# Antibody binding to UPF0045 protein ECM15

The target, ECM15 from *Eremothecium gossypii*: MSKLHTLVDICMVPLGTSSPSVSDYVTKIEKRIRESHLKSTMHSFGTTIEGPWDEVMSLIGQLHEYSHELGYVRIHTEMRLGTRTDKQQTAQDKVDVVEKKLSDY

The starting Fv, numbered sequentially along each chain: VH: EVQLVQSGAEVKKPGSSVKVSCKASGGTFSRYAFSWVRQAPGQGLEWMGAIFVKFGRTNYAQKFQGRVTITADESTSTAYMELSSLRSEDTAVYYCARHRFFTYYFDYWGQGTLVTVSS VL: NFMLTQPHSVSESPGKTVTISCTRSSGSISSFYVQWYQQRPGSAPTTVIYEDDKRPSGVPDRFSGSIDSSSNSASLTISGLKTEDEADYYCQSRDSTNGEVIFGGGTKLTVL

Modelled complex:
């Protein structure tokens, strides 16, 4: 199992549904992510999740299973993820580094 | 059928340690987390910590940090909880409880293990 | 840590309906799932409600759970009370800041 530190931005979308509303689905998914011990930050286009690779990827798998338990038969998920080995970096650290560099410009 | 079978009751002296076992059957052991929850006589439930078997990750309640060690042995499908530096207020029934990773819905509980700490 | 506050005891007659409250002291009750456990004397707890309002297989539909964001509380409702429902009931949720699982203090239900 990989312990590689991972930062992922994830957006899960149920396909071919009429109801319930997407906001109810997003709320349930966010609650499940918050129940995990993994650090997360919700934003307007998705949720950032941070932790060891094996735990992050397992959580994503469980979110798909949970979505099917909720009655959604097809789920499309877009992810953008990164890893690094030289230090632990959070999503906020990445923003802070860029803003600092911009101010030095 | 999922079943959690715990080790038998123990009587311990203050300052010693106890190790309680929880043998799981009826599922894939490594795909679950196991929590330990205790209940002092006449009192409520108190969560002590958990192990996420597949990841080897442990989370401990702050109150027990430094005194509790939770482990698992996949070859025997058994979770363990060890509590050190025992005091009389550690007298309680100790339960193991199973849950899926990333949730804390305890779907199955062991029968409980009474640990009595007296001089 | 936060606290989950339950009444110490409640009582009601067979066939009636009882509601047991569980109030969260800080943070929003609706941000994390609430579970409810039943514990009969001398027995291990068992789950009667999970994820706010879901029943495990085998739990009668007279058990129901709900969330009230305005009072920052969860409720367990038992309709058609039976003498076998006499037990201790615990709510449970978790704290995102430290990852701990917190139980309510418990409510003794007496069926008179």
């Amino acid at each position: 199992m990989s312990k590689l530190h991972t930062l992922v931005d994830i957006c899960m979308v149920p396909l071919g549904t009429s109801s319930p509303s997407v906001s109810d689905y997003v709320t349930k998914i966010e609650k499940r992510i918050r129940e995990s011990h993994l650090k997360s930050t919700m934003h307007s286009f998705g949720t950032t999740i941070e932790g060891p690779w094996d735990e992050v990827m397992s959580l994503i798998g469980q979110l798909h299973e949970y979505s099917h338990e909720l009655g959604y038969v097809r789920i499309h998920t877009e992810m953008r993820l990164g890893t690094r080995t030289d230090k632990q970096q959070t999503a906020q650290d990445k923003v802070d580094v860029v803003e600092k560099k911009l101010s030095d410009y | 059928e999922v079943q959690l079978v715990q080790s038998g009751a123990e009587v311990k002296k203050p300052g010693s340690s106890v190790k309680v076992s929880c043998k799981a059957s009826g599922g894939t052991f490594s795909r679950y987390a196991f929590s330990w929850v205790r209940q002092a006589p006449g009192q409520g439930l108190e969560w002590m910590g958990a192990i996420f078997v597949k990841f080897g990750r442990t989370n401990y309640a702050q109150k027990f940090q430094g005194r509790v060690t939770i482990t698992a042995d996949e070859s025997t499908s058994t979770a363990y909880m060890e509590l050190s530096s025992l005091r009389s207020e550690d007298t309680a029934v100790y339960y193991c409880a199973r849950h899926r990773f990333f949730t804390y819905y305890f779907d199955y509980w062991g029968q409980g293990t009474l640990v009595t700490v007296s001089s | 840590n936060f606290m989950l506050t339950q009444p110490h005891s409640v009582s009601e007659s067979p066939g009636k309906t009882v509601t047991i409250s569980c109030t969260r002291s800080s943070g929003s009750i609706s941000s994390f799932y609430v579970q409810w456990y039943q514990q009969r004397p001398g027995s291990a707890p068992t789950t009667v409600i999970y994820e706010d309002d879901k029943r495990p297989s085998g739990v009668p539909d007279r058990f129901s759970g709900s969330i009230d964001s305005s009072s920052n509380s969860a409720s367990l409702t038992i309709s058609g009370l039976k003498t076998e429902d006499e037990a201790d009931y615990y709510c449970q949720s978790r704290d995102s800041t430290n990852g701990e699982v917190i139980f309510g203090g418990g409510t003794k239900l007496t069926v008179l």

All structures and outcomes here are computed predictions, untested by experiment.

## The surface around target Arg34 and His37

Should I prioritize a binder with VL p.Phe32Val, p.Ser96Asp and p.Gly99Lys?

Yes; predicted binding rises, and this becomes the working design. VL Val32 keeps the packing against target Arg34, and two previously unengaged positions join in. VL Asp96 meets Arg34, a suitable partner for an acid, while VL Lys99 lies against target His37 and hydrogen-bonds to the Leu38 backbone. The broader CDR-L3 contact plausibly explains the gain.

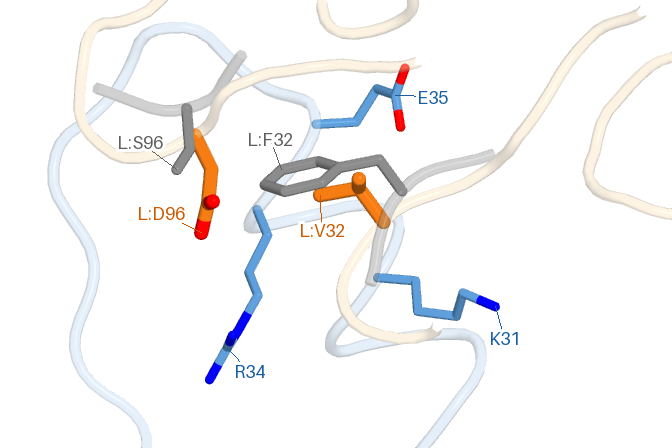
VL p.Phe32Val and p.Ser96Asp, old side chains gray and new ones orange, with target Lys31, Arg34 and Glu35 in blue. The close-ups each come from a single predicted structure, whose polar contacts are dashed; a bond that most other predictions lack is treated as absent in the text.

True or false: adding VH p.Phe52Ile and p.Arg57Thr with VL p.Arg94Phe changes predicted binding very little.

True, so the working design stands. VH Ile52 still touches target His37, while VH Thr57 leaves His37 and replaces a salt bridge to target Glu55 with a hydrogen bond. VL Phe94 gives up hydrogen bonds to the target backbone at Glu35 and Ser36 but rests against Arg34 and Glu35.

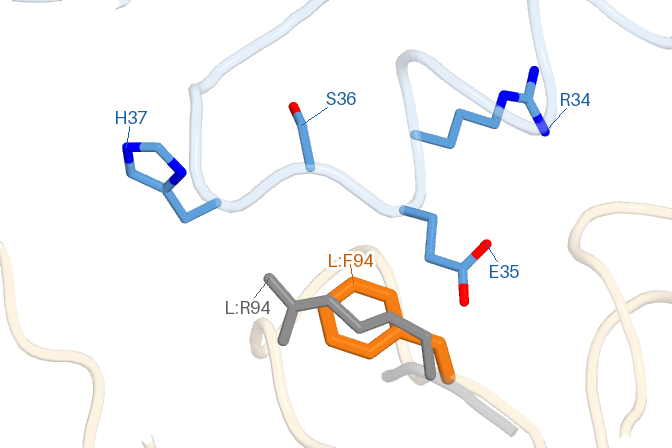
VL p.Arg94Phe with target Arg34, Glu35, Ser36 and His37.

Would VH p.Phe52Ile and p.Thr103Ser with VL p.Arg94Phe bind more tightly or more loosely than the working design?

More tightly, by prediction, and all three edits carry forward. The pose shifts, with VH Ile52 against target His37, VH Ser103 against target Arg32 and VL Phe94 against target Glu35. This trial differs from the previous one only in keeping VH Arg57 and introducing Ser103, so either or both could supply the advantage.

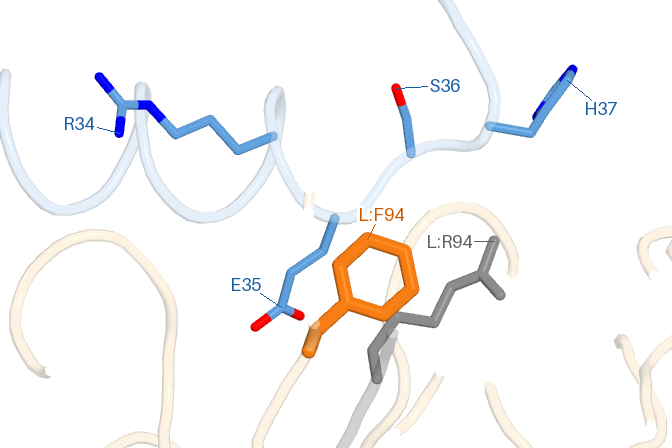
VL p.Arg94Phe beside target residues Arg34 to His37.

## CDR-H3 and its neighbouring loops

Claim: VH p.Arg57Thr, p.Phe101Glu and p.Phe102Tyr make a better binder. Agree or disagree?

Disagree; predicted binding is about equal, and none is kept. VH Glu101 trades packing on target Gln62 for hydrogen bonds to Ser58 and Gln62. VH Tyr102 preserves the ring's contacts and adds hydrogen bonds to target Arg32, Ser58 and the Glu55 backbone. These may only offset the Glu55 salt bridge lost with VH Arg57.

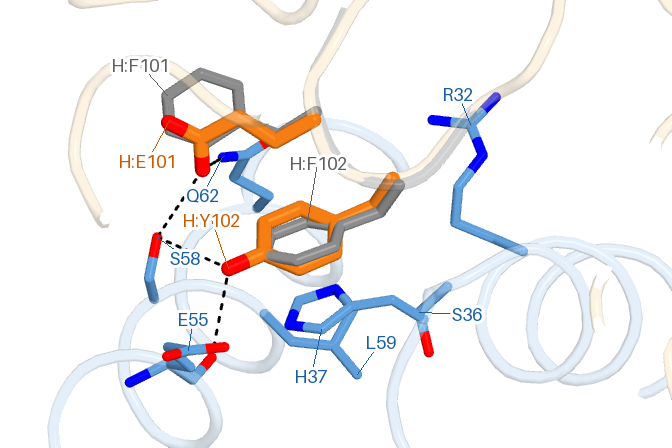
VH p.Phe102Tyr and p.Phe101Glu with target Arg32, Glu55, Ser58, Leu59 and Gln62.

Should I prioritize VL p.Glu51Met, p.Asn98Gln and p.Lys99Ser?

No; predicted binding falls. VL Met51 still touches target Tyr66 but loses the hydrogen bond to it and the salt bridge to Arg32. The short VL Ser99 forfeits lysine's bonds to the target backbone at Arg34, Ser36 and Leu38. VL position 98 makes no lasting contact either way, so the lost polar anchors are the likelier cause, though the pose also moves.

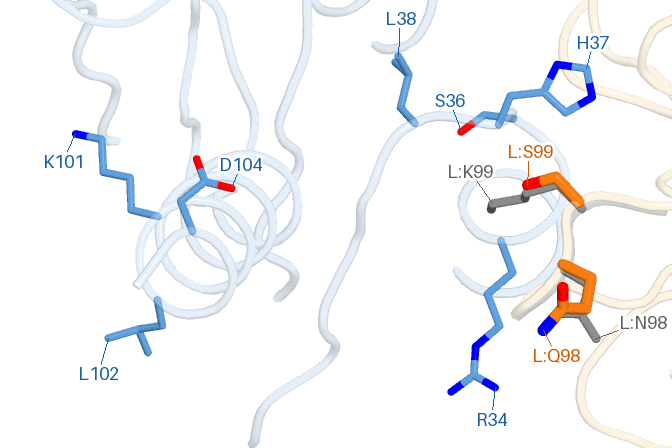
VL p.Lys99Ser and p.Asn98Gln with target Arg34, Ser36, His37 and Leu38.

True or false: VH p.Phe102Thr with VL p.Ser31Asp and p.Val32Phe makes little difference to predicted binding.

False; modelled binding deteriorates. In a shifted pose, VH Thr102 hydrogen-bonds to target Arg32 and Gln62 but no longer covers Ser36, His37 or Ser58. VL position 31 stays marginal, and VL Phe32 touches the same residues as valine. Losing the large VH ring probably matters most.

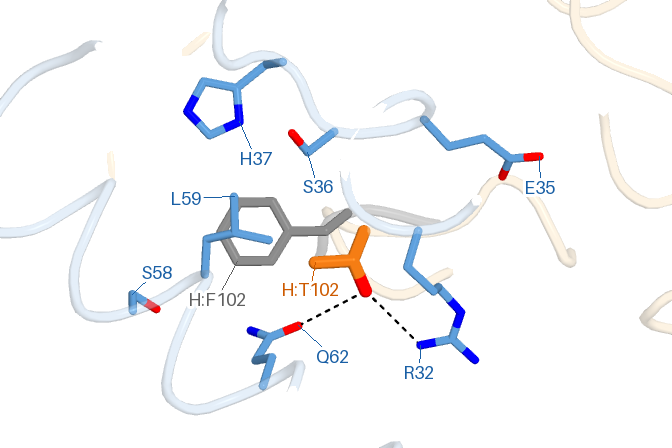
VH p.Phe102Thr with target Arg32, Ser36, His37, Ser58, Leu59 and Gln62.

Does VH p.Phe55Asn with VL p.Lys54Leu and p.Asp96Trp tighten or loosen binding?

Predicted binding is far looser. The edits remove VH Phe55's packing on target Met1, Asp54, Glu55 and Ser58, along with VL Asp96's salt bridge to target Arg34. That may outweigh any relief from removing VL Lys54's charge near target Lys28. No reliable pose emerges, so the new contacts are unknown.

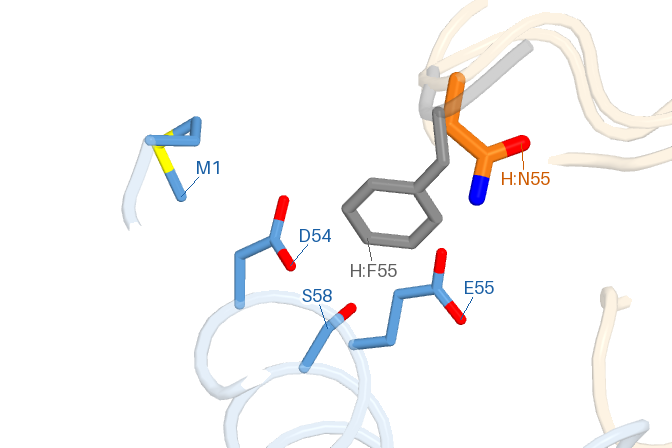
VH p.Phe55Asn with target Met1, Asp54, Glu55 and Ser58.

Claim: VH p.Tyr104Lys with VL p.Tyr33Lys and p.Lys54Tyr beats the working design. Agree or disagree?

Disagree; it is predicted to bind far worse, with a pose too uncertain to interpret. Beforehand, VH Tyr104 only grazes target Glu35 and VL Lys54 sits near target Lys28, whereas VL Tyr33 engages target Lys31, Glu35 and Tyr66. Replacing that ring with a positive charge beside a largely basic helix is a plausible liability.

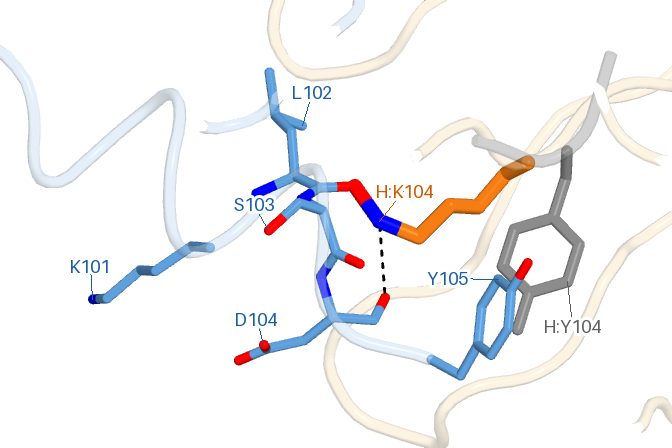
VH p.Tyr104Lys, with the old binder laid onto the new pose, and target residues Lys101 to Tyr105.

## The CDR-H2 and CDR-L1 flanks

Should I prioritize VH p.Lys54Gln and p.Arg100Lys with VL p.Tyr33Phe?

Yes; predicted binding rises, and this becomes the working design. Lacking the hydroxyl, VL Phe33 loses its bond to target Tyr66 and lies against Lys28, Lys31 and Arg32, whose long hydrocarbon stems can suit a nonpolar ring. VH Lys100 preserves the salt bridge to target Glu69, and VH Gln54 leaves target Met1. The whole pose adjusts, and no single edit can take the credit.

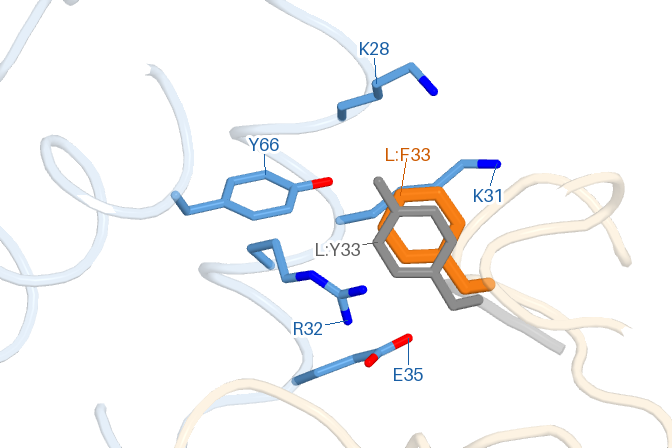
VL p.Tyr33Phe with target Lys28, Lys31, Arg32, Glu35 and Tyr66.

True or false: VH p.Arg57Gln with VL p.Ser30Phe and p.Val32Tyr leaves predicted binding much the same.

False; it deteriorates in the prediction. Neutral VH Gln57 touches target His37 but surrenders the Glu55 salt bridge. VL Tyr32 keeps target Arg34 but loses Glu35. VL Phe30 gains contacts with target Thr27 and Lys31, apparently too little to compensate.

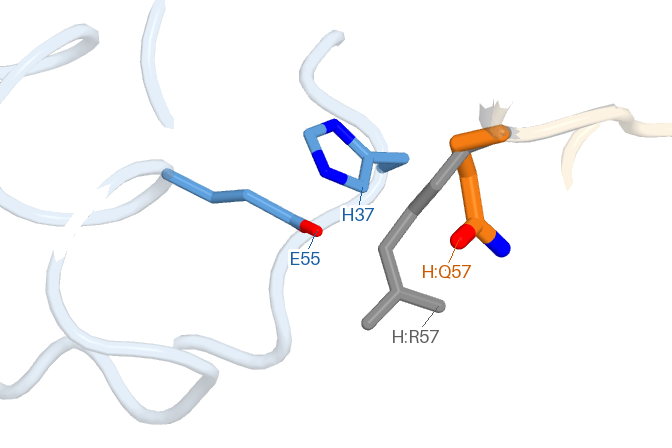
VH p.Arg57Gln with target His37 and Glu55, the old binder laid onto the new pose.

Would VH p.Phe55Tyr, p.Phe101Ile and p.Tyr104His give tighter or looser binding?

Neither; expected binding is similar, and the working design stays. VH Tyr55 retains the ring's packing and adds a hydrogen bond to target Ser58. VH Ile101 largely withdraws from target His37, Leu59 and Gln62, while VH His104 bonds to the target's Glu35 backbone. VH Phe102 spreads onto target His37 and Ser58, perhaps making up the difference.

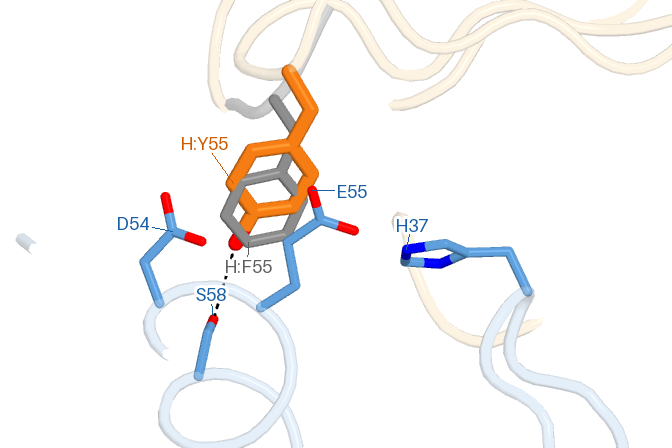
VH p.Phe55Tyr with target His37, Asp54, Glu55 and Ser58.

Claim: VH p.Phe55Arg and p.Phe101Tyr with VL p.Phe94Arg improve the binder. Agree or disagree?

Disagree; predicted binding is far worse. VH Arg55 exchanges packing on target His37 and Glu55 for hydrogen bonds to Ser58 and the Asp54 backbone. VH Tyr101 holds only target Gln62, and VL Arg94 regains a bond to the target's Glu35 backbone. Added hydrogen bonds seem a poor substitute for aromatic cover around target His37.

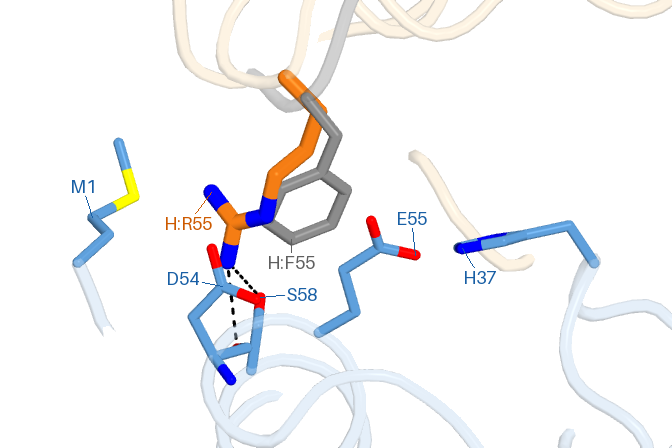
VH p.Phe55Arg with target His37, Asp54, Glu55 and Ser58.

Should I prioritize VL p.Ser30Trp, p.Val32Glu and p.Phe33Tyr?

No; predicted binding falls sharply. VL Trp30 reaches target Thr27, VL Glu32 swaps packing for a salt bridge to target Arg34, and VL Tyr33 bonds to target Tyr66 again. These reasonable-looking contacts do not explain the drop. Distant losses, including VH Arg31's salt bridge to target Glu65, may contribute.

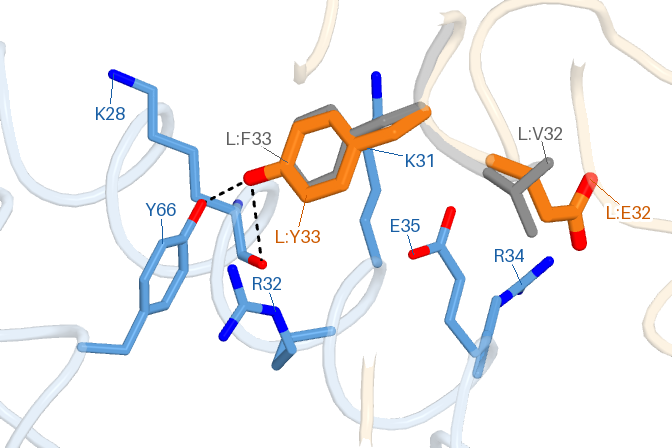
VL p.Phe33Tyr and p.Val32Glu with target Lys28, Lys31, Arg34, Glu35 and Tyr66.

## CDR-H3 and the helix bearing target Gln62

True or false: VH p.Phe55Lys, p.Phe101Tyr and p.Phe102Glu hardly alter predicted binding.

False; computed binding weakens. VH Glu102 keeps target Ser36 and bonds to His37, but abandons Arg32, Leu59, Gln62, Leu63 and Tyr66, a partly hydrophobic patch that probably suits a carboxylate poorly. VH Tyr101 retains only target Gln62. VH Lys55 leaves target His37 and Glu55 for Ser58, Asp93 and Lys94.

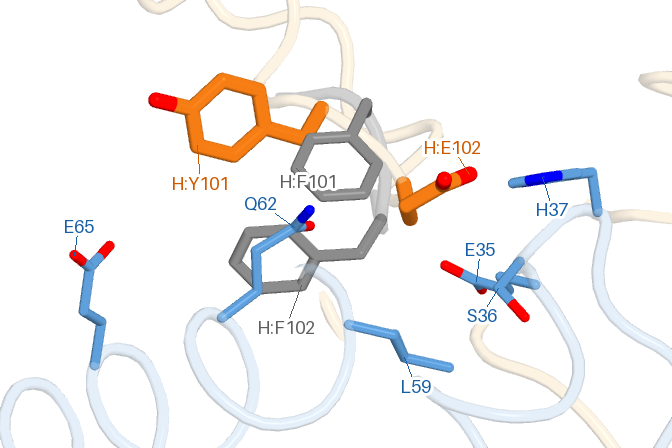
VH p.Phe102Glu and p.Phe101Tyr with target Ser36, His37, Leu59 and Gln62, the old binder laid onto the new pose.

Would VH p.Lys100Arg and p.Tyr104Thr with VL p.Lys54Ile bind more tightly or more loosely?

Neither; predicted binding is about the same, so the edits are set aside. Either base at VH position 100 pairs with target Glu69, and VH Thr104 replaces packing on target Glu35 with a further hydrogen bond. VL Ile54 removes a like charge near target Lys28, with no evident benefit in this combination.

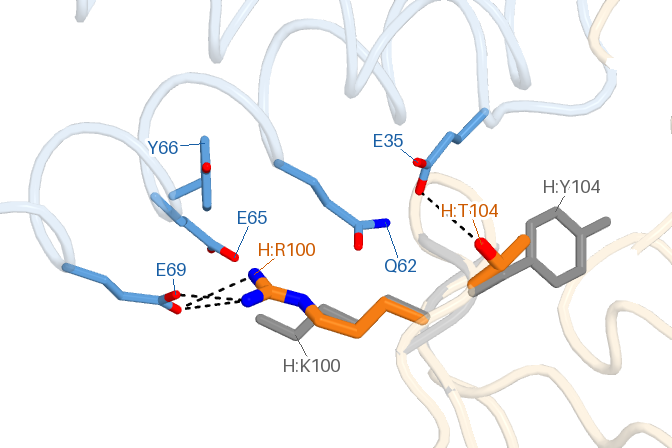
VH p.Tyr104Thr and p.Lys100Arg with target Glu35 and Glu69, the old binder laid onto the new pose.

## The whole interface

The best design overall, predicted to bind far better than the start: VH: EVQLVQSGAEVKKPGSSVKVSCKASGGTFSRYAFSWVRQAPGQGLEWMGAIIVQFGRTNYAQKFQGRVTITADESTSTAYMELSSLRSEDTAVYYCARHKFFSYYFDYWGQGTLVTVSS VL: NFMLTQPHSVSESPGKTVTISCTRSSGSISSVFVQWYQQRPGSAPTTVIYEDDKRPSGVPDRFSGSIDSSSNSASLTISGLKTEDEADYYCQSFDDTNKEVIFGGGTKLTVL

It carries VH p.Phe52Ile, p.Lys54Gln, p.Arg100Lys and p.Thr103Ser, with VL p.Phe32Val, p.Tyr33Phe, p.Arg94Phe, p.Ser96Asp and p.Gly99Lys.

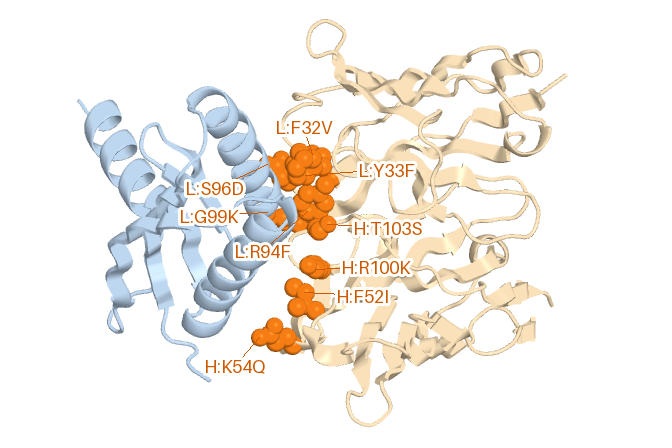
The final complex, target pale blue and binder pale orange, with side chains that differ from the start as orange spheres.

The predictions favor an aromatic centre: VH Phe102 over target Leu59, Leu63 and Tyr66, with VH Phe55 and Phe101 around target His37. Tyrosine appears tolerable at VH 55 or 102. Along the target helix spanning Lys28 to Glu35, they favor nonpolar packing from VL Val32, Phe33 and Phe94.

Around these, they favor complementary charges: VL Glu51, Asp52 and Asp96 facing that helix's basic residues, and VH Arg31, Arg57 and Lys100 facing target Glu65, Glu55 and Glu69. VL Lys99 supplies a long hydrogen-bond donor for the target backbone.

Because edits come in groups, each preference is an inference. With that caution, the predictions argue against small polar or charged residues at VH 55 and 102, lysine at VL 33, bulky rings at VL 30 and 32, and giving up the polar anchors at VL 51 and 99.